Side-chain preferences of a minibinder against a bacterial cupin

The target is a bacterial cupin type-2 domain-containing protein. Its site combines a strand and flanking loops near the C-terminus, a loop near the N-terminus, and neighboring residues of the cupin fold.

The target sequence is MLPLITPASEVEATPIGAAKNTSMQVLIPPSAADNFIMRRITIKAGGSMPNHTNSVEHEQYVLSGSAEVGIGDKMYQAKQDDVLLIPAGVPHWYKASADEDYIFLCLIPNKKDIITLVDAS

The starting design, a helical minibinder of 68 residues, is DILERIIEMVEENIENGASPEQIVWSVEFYFVQFPGEYLSEEEKERIYEALEEGDYEALREVLEAILQ

Computed backbone of the complex, before any changes:
């Protein structure tokens, strides 16, 4: 494992075709560190991610903007400087505000992750 | 190692009754995470066809080609 210091702006953003107007930068990839994957996710204004589950938990920090966030059967409003915990197996979705991009750090364990799209309702 | 994680995810989704469309969605999302690539429409179609036919060897070959 090698040390690294890199501006996040130099990490290429990859569109998430499975989501609306959403991209991911894998800031610290699974090849670089044993335990965690650090990602920066941008949901452009009015964009969204559909309801899905992961078999790993997510720890998140909101860097900018605001969104509606579904976690389980509850809906939350997330904004800059909020922290979120999404437990493993819990369905979640995001809808960025119409006015500004929603940008957050998302850390997950570097292990097997079963990702499942939940039926639309 | 990435390949095996994707195969395990696909197998679990199949066991849970997911459709090929849902599984392609999950694979697409996983690829953005590592190796940091998005899948072309052609690549998604090849994955879909392999899943629909239950041809796991073909699926593995498609995923290996993308991961190179």
């Amino acid at each position: 494992m090698l040390p690294l210091i890199t501006p996040a702006s130099e990490v290429e953003a990859t569109p998430i075709g499975a989501a609306k107007n959403t991209s991911m930068q894998v800031l610290i990839p699974p090849s670089a560190a044993d335990n965690f994957i650090m990602r920066r996710i941008t949901i452009k204004a009015g964009g969204s991610m559909p309801n899905h589950t992961n078999s790993v938990e997510h720890e998140q920090y909101v860097l900018s903007g605001s969104a509606e966030v579904g976690i389980g059967d509850k809906m939350y409003q997330a904004k800059q400087d909020d922290v979120l915990l999404i437990p493993a197996g819990v369905p979640h979705w995001y809808k960025a505000s119409a006015d500004e991009d929603y940008i957050f750090l998302c850390l997950i364990p570097n292990k097997k992750d079963i990702i499942t799209l939940v039926d639309a309702s | 190692d990435i390949l095996e994680r994707i195969i395990e995810m696909v197998e679990e989704n199949i066991e849970n009754g997911a459709s090929p469309e849902q599984i392609v969605w999950s694979v697409e999302f996983y690829f953005v995470q590592f190796p940091g690539e998005y899948l072309s429409e052609e690549e998604k179609e090849r994955i879909y066809e392999a899943l629909e036919e239950g041809d796991y060897e073909a699926l593995r070959e498609v995923l290996e080609a993308i991961l190179q």

All structures and outcomes here are computed, so every statement about binding is a prediction from a modelled interface, not a measurement. Each variant is made from the best design so far, the incumbent, and compared with it. Target residues are marked as such, and all others belong to the binder.

The first variant, Met9Asn with Tyr38Ala, is favored by the calculation and becomes the incumbent. In helix 1, Met9 lies against target Ile114 and Ile115, whereas the Asn9 amide hydrogen-bonds to the backbone of target Ile115, and Ser26 loses its own bond there. In the loop after helix 2, Ala38 gives up most of tyrosine's contact with target Pro15. An amide plausibly suits exposed strand backbone, although neither substitution is isolated.

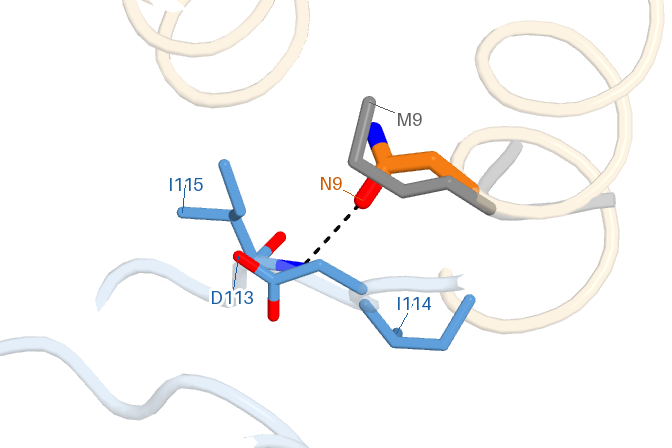
Met9Asn beside target Asp113, Ile114 and Ile115, with the old side chain in gray, the new in orange and target residues in blue. Each close-up shows one of several predicted models, with close polar atoms joined by dashes; the discussion ignores those that don't recur across predictions.

Arg5Glu, Asn16Lys, Trp25Met and Phe29Leu are together favored and carried forward. Position 5 loses its hydrogen bond to target Asn110, while Lys16 gains one to target Thr116 and Glu8 forms a salt bridge with target Lys112. In helix 2, Met25 keeps tryptophan's contacts with target Ala18, Pro50 and Leu117. Leu29 stays on target Ile115 but exchanges target Ile16, Met24 and Met49 for target Ala18 and His52. This largely nonpolar surface apparently does not require aromatic rings.

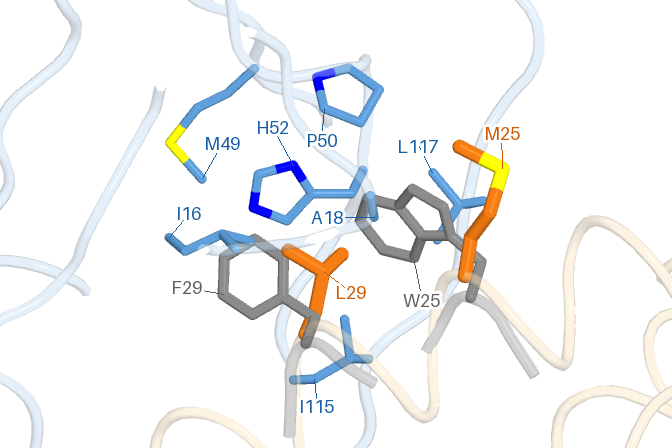
Phe29Leu and Trp25Met among target Ala18, Pro50, His52, Ile115 and Leu117.

The combination of Glu5Asp, Met25Lys, Ser26Ala and Val27Ile is neither favored nor disfavored, so the incumbent stands. Asp5 makes fuller contact with target Lys112, while Lys25 keeps target Ala18 and Leu117 but loses target Pro50. Position 26 remains marginal and position 27 has no steady partner. Small gains and losses may cancel.

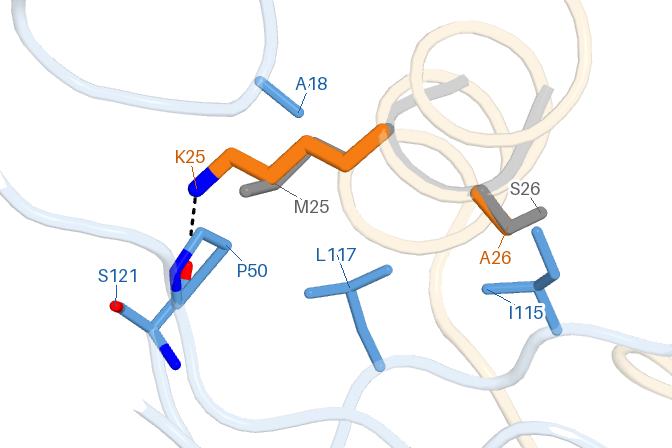
Met25Lys and Ser26Ala with target Ala18, Pro50, Ile115 and Leu117.

Lys16Arg with Val32Leu is strongly disfavored by the calculation. Arg16 touches target Thr116 without lysine's hydrogen bond, and in the loop Leu32 keeps target Thr14 and Ile16 but loses target Met24. New hydrogen bonds from Glu28 and Gln33 do not compensate. Either the missing bond or a poorer fit of the longer leucine could be responsible.

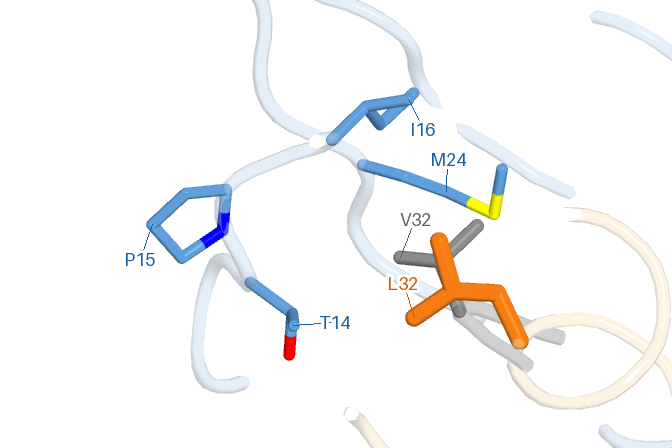
Val32Leu with target Thr14, Pro15, Ile16 and Met24.

Pairing Leu29Arg with Phe34Tyr gives a strongly disfavored variant. It cannot be placed reliably on the target, so its contacts are unknown. In the incumbent, Leu29 meets target Ala18, His52 and Ile115, and Phe34 meets target Pro30 and Ile37. Burying a charge at position 29 is a plausible cost, though the tyrosine may contribute.

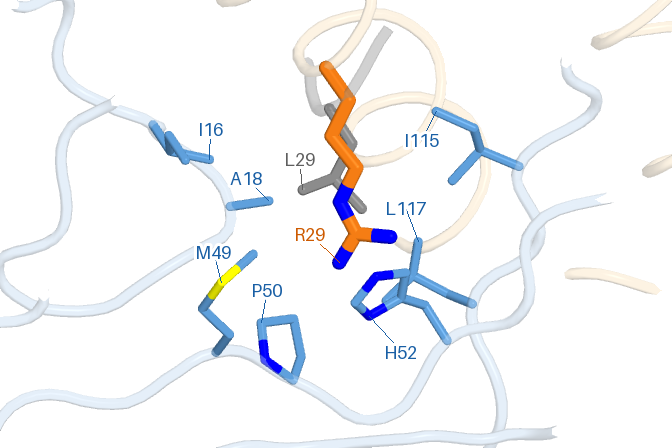
Leu29Arg, laid onto the incumbent's pose, among target Ala18, His52 and Ile115.

The variant carrying Ala18Gln and Gln22Lys is favored and replaces the incumbent. Binder Ala18, between the first two helices, has no steady contact, but glutamine reaches target Thr116 and hydrogen-bonds to the backbone of target Leu117. Lys22 stays against target Leu117 and turns a hydrogen bond with target Asp119 into a salt bridge. Both changes may help secure the end of the strand.

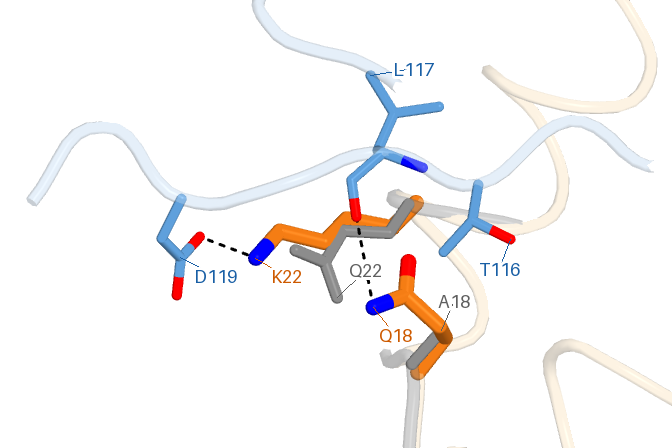
Gln22Lys and Ala18Gln along target Thr116, Leu117 and Asp119.

Val32Asp with Gly36Ser is disfavored. Asp32 gains hydrogen bonds to the backbone of target Gly17 and Ala18 but leaves target Thr14 and Met24. Ser36 loses glycine's backbone bond to target Thr14, and Gln33 its bond to target Arg39. The new bonds seem not to repay these losses and the cost of a carboxylate beside nonpolar residues.

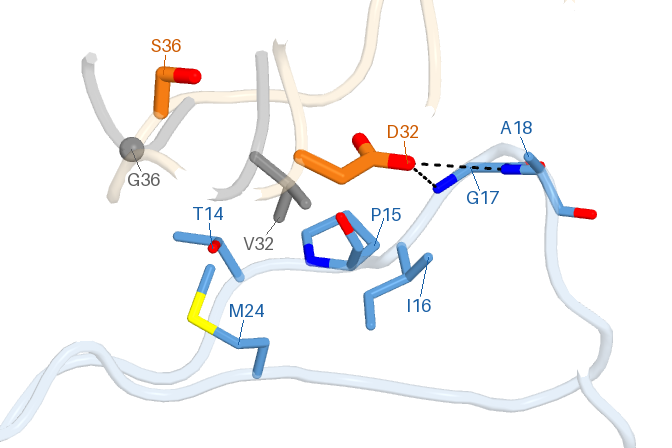
Val32Asp and Gly36Ser beside target Thr14 through Ala18 and target Met24.

Introducing Asn9Trp and Gln33Tyr is strongly disfavored by the calculation, and no dependable binding mode emerges. The incumbent's Asn9 bonds to the backbone of target Asp113 and Ile115, while Gln33 touches target Met24 and bonds to target Arg39. Bulky rings in place of these amides could both break the bonds and crowd the interface.

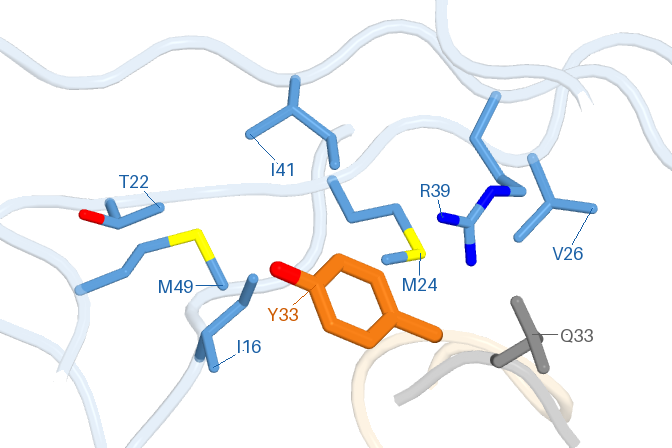
Gln33Tyr, superimposed on the incumbent's pose, near target Met24 and Arg39.

Asn13Tyr with Ser26Met is also strongly disfavored, leaving the binder's placement uncertain. Asn13 ordinarily hydrogen-bonds to target Thr116 and the backbone of target Ile115, a geometry that tyrosine is unlikely to reproduce. Ser26 only grazes target Ile115 and Leu117, but there may be too little room for methionine.

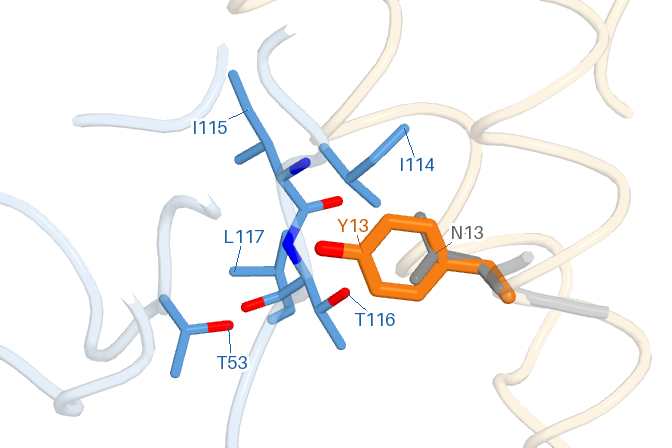
Asn13Tyr, laid onto the incumbent's pose, beside target Ile115 and Thr116.

For Glu8Leu with Met25Phe, the result is a strongly disfavored design. Leu8 touches target Lys112 and Ile114 but cannot form the salt bridge to the lysine. Phe25 loses target Pro50, and Glu28 and Leu29 both lose target Ala18. The missing charge pair and a disturbed helix 2 are both credible causes.

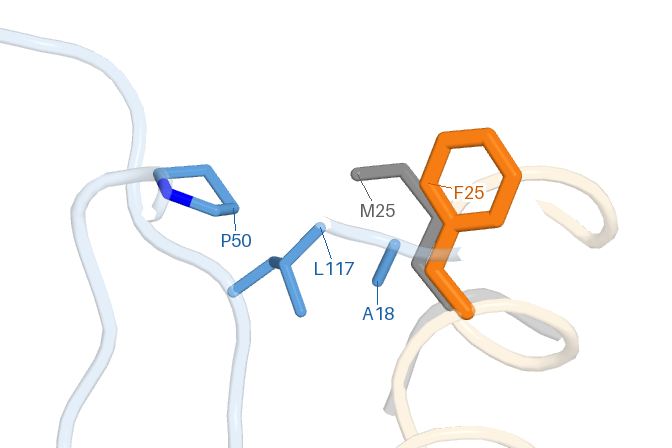
Met25Phe with target Ala18, Pro50 and Leu117.

Glu8Asp with Phe34Lys is favored by the calculation, and both substitutions are retained. The shorter acid preserves the salt bridge to target Lys112. Lys34 keeps target Pro30, loses target Ile37 and adds a hydrogen bond to the backbone of target Lys111. Tyr30 now bonds to the backbone of target Asp113, as Asn9 ceases to. The benefit may lie in this rearranged polar network.

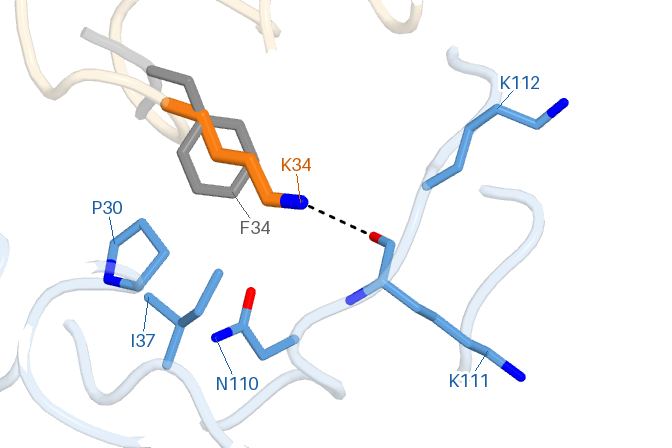
Phe34Lys near target Pro30, Ile37 and Lys111.

Lys34Gln combined with Ala38Val is strongly disfavored. Gln34 loses the bond to target Lys111 and scarcely reaches target Pro30, and the bond to target Asp113 passes from Tyr30 back to Asn9. Val38 gains contact with target Thr14, apparently too little to offset the undoing of that network.

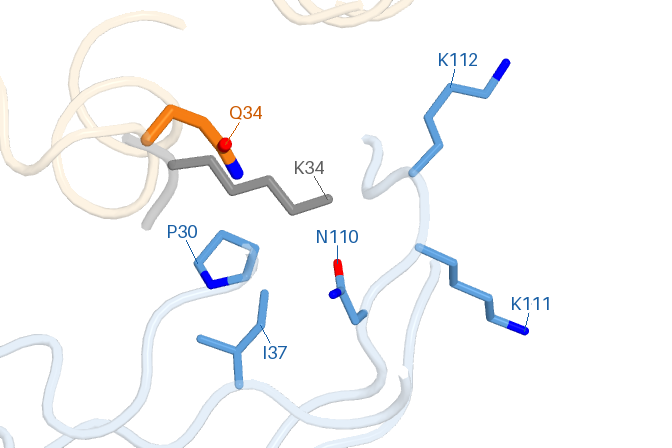
Lys34Gln near target Pro30, Ile37 and Lys111.

A variant bearing Lys16Asn, Leu29Thr, Val32Phe and Gln33Arg is strongly disfavored and yields no trustworthy complex. It shortens the side chain that bonds to target Thr116, makes position 29 smaller and more polar, enlarges position 32, and puts a positive charge where glutamine bonds to target Arg39. Any of these could do harm.

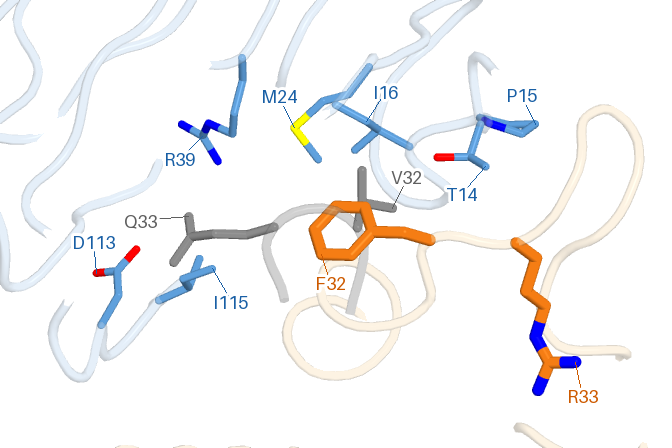
Val32Phe and Gln33Arg with target Thr14, Ile16, Met24 and Arg39.

Asn13Glu with Lys22Asn is strongly disfavored by the calculation, again without a reliable pose. Glutamate lacks the hydrogen-bond donor that Asn13 can offer the strand, and asparagine cannot replace the salt bridge from Lys22 to target Asp119. Both replacements of Asn13 thus accompany an uncertain pose, which suggests an anchoring role without proving it.

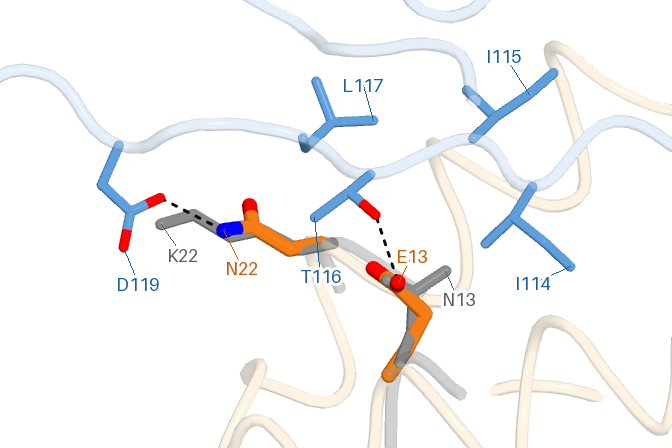
Asn13Glu and Lys22Asn along target Ile115, Thr116, Leu117 and Asp119.

Val32Pro with Gln33Gly is favored and becomes the incumbent. Proline preserves valine's contacts with target Thr14, Ile16 and Met24, while glycine gives up hydrogen bonds to target Arg39 and Asp113. Lys34 trades its bond to target Lys111 for one from its own backbone to target Thr14, and Leu29 gains target His52 and Leu117. A rigid proline followed by a flexible glycine may let the loop turn so that neighboring residues fit more closely.

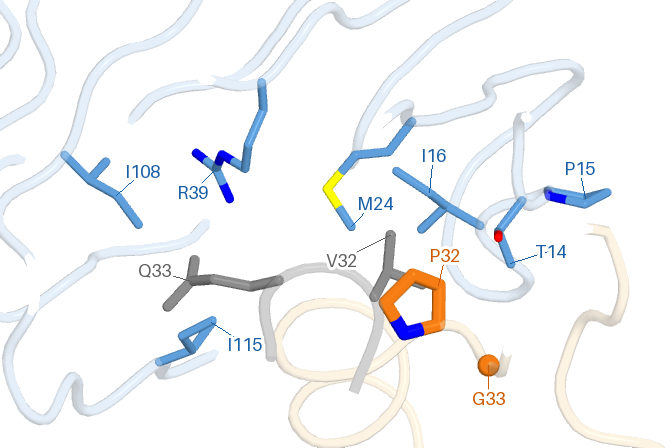
Val32Pro and Gln33Gly with target Thr14, Ile16, Met24 and Arg39.

Together, Glu12Tyr and Ala50Leu are disfavored. Tyr12 rests on target Ile114 as the glutamate does, and position 50, in helix 3, has no steady target contact in either form. Lys16 loses its hydrogen bond to target Thr116, which may matter, but the contacts otherwise explain little.

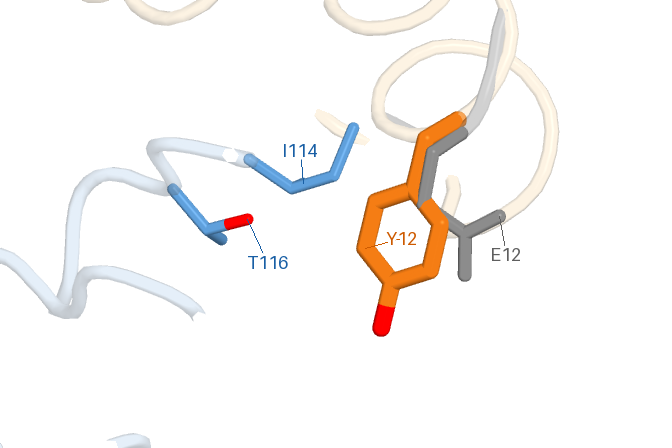
Glu12Tyr beside target Ile114 and Thr116.

The set of Tyr30Trp, Pro35Gly, Glu43Asp and Ala50His is disfavored by the calculation. Trp30 keeps the bond to target Asp113, and neither helix 3 position engages the target. Although Pro35 only brushes the target, the loop around it changes: Lys34 and Gly36 lose their backbone bonds to target Thr14, and Gly36 another to target Ala13, while Lys34 regains target Lys111. Proline may hold this loop in register.

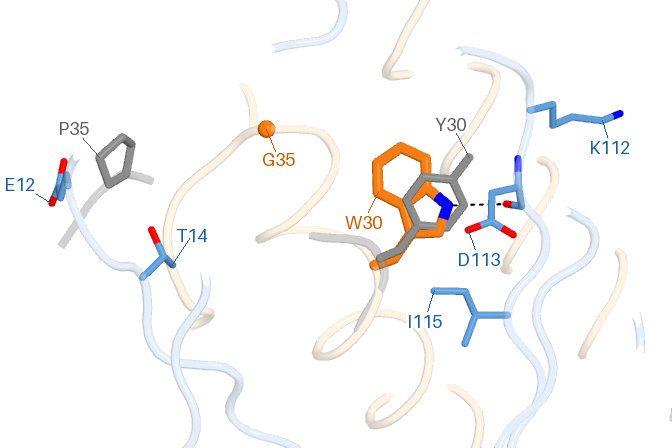
Tyr30Trp and Pro35Gly with target Glu12, Thr14, Asp113 and Ile115.

Ser26Ala with Pro35Gly is strongly disfavored. Ala26 still touches target Ile115, but Gly35 now grazes target Val26, Tyr30 loses target Asp113, and Lys34 again loses its bond to target Thr14. Because Ser26Ala also occurs in a neutral variant and Pro35Gly in another disfavored one, the lost proline is the likelier cause, although neither is tested alone.

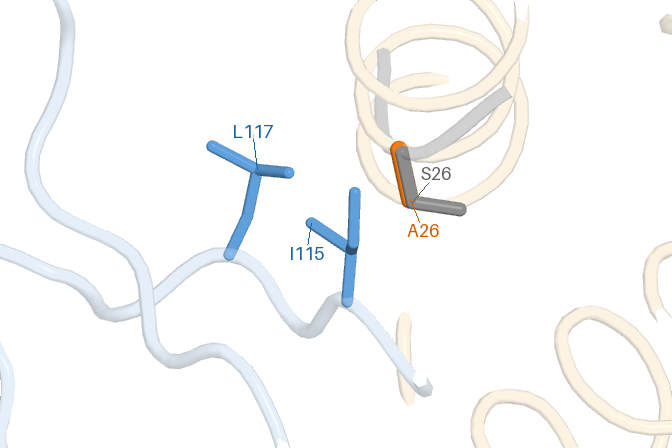
Ser26Ala beside target Ile115 and Leu117.

The best design overall is therefore the incumbent established by Val32Pro and Gln33Gly, which also carries Arg5Glu, Glu8Asp, Met9Asn, Asn16Lys, Ala18Gln, Gln22Lys, Trp25Met, Phe29Leu, Phe34Lys and Tyr38Ala. The calculation strongly favors it over the start and predicts its interface with confidence.

Its sequence is DILEEIIDNVEENIEKGQSPEKIVMSVELYFPGKPGEALSEEEKERIYEALEEGDYEALREVLEAILQ

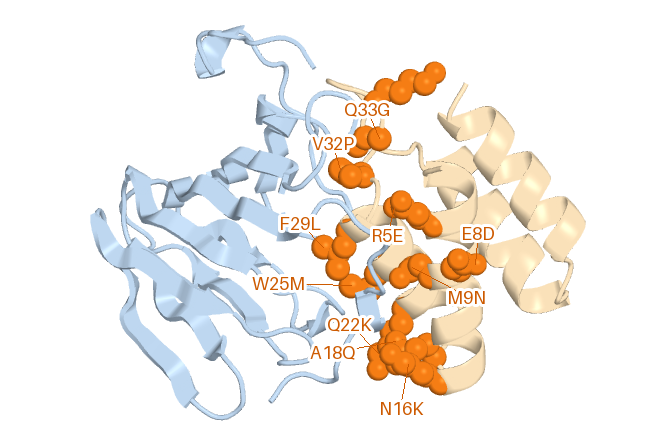
The whole final complex, with the target in pale blue, the binder in pale orange and side chains that differ from the start as orange spheres.

Since the substitutions come in groups, preferences at single positions remain inferences. Along the target's C-terminal strand, the predictions favor hydrogen-bonding side chains: asparagines at 9 and 13 for the backbone of target Ile115, lysine at 16 for target Thr116, glutamine at 18 for the backbone of target Leu117, and tyrosine at 30 for that of nearby target Asp113. Complementary charges flank these, with an acid at 8 facing target Lys112 and lysine at 22 facing target Asp119.

Beside the strand, the predictions favor medium-sized nonpolar residues, with methionine at 25 and leucine at 29 covering target Ala18, Pro50, His52, Ile115 and Leu117. In the binder's loop they favor a compact nonpolar residue at 32 against target Thr14, Ile16 and Met24, ideally proline followed by glycine, with Lys34, Pro35 and Gly36 kept so that the backbone can bond to target Ala13 and Thr14. They argue against aromatic bulk at 9, 13, 25 or 32, charge at 29 or 32, removal of either salt bridge, and glycine in place of Pro35.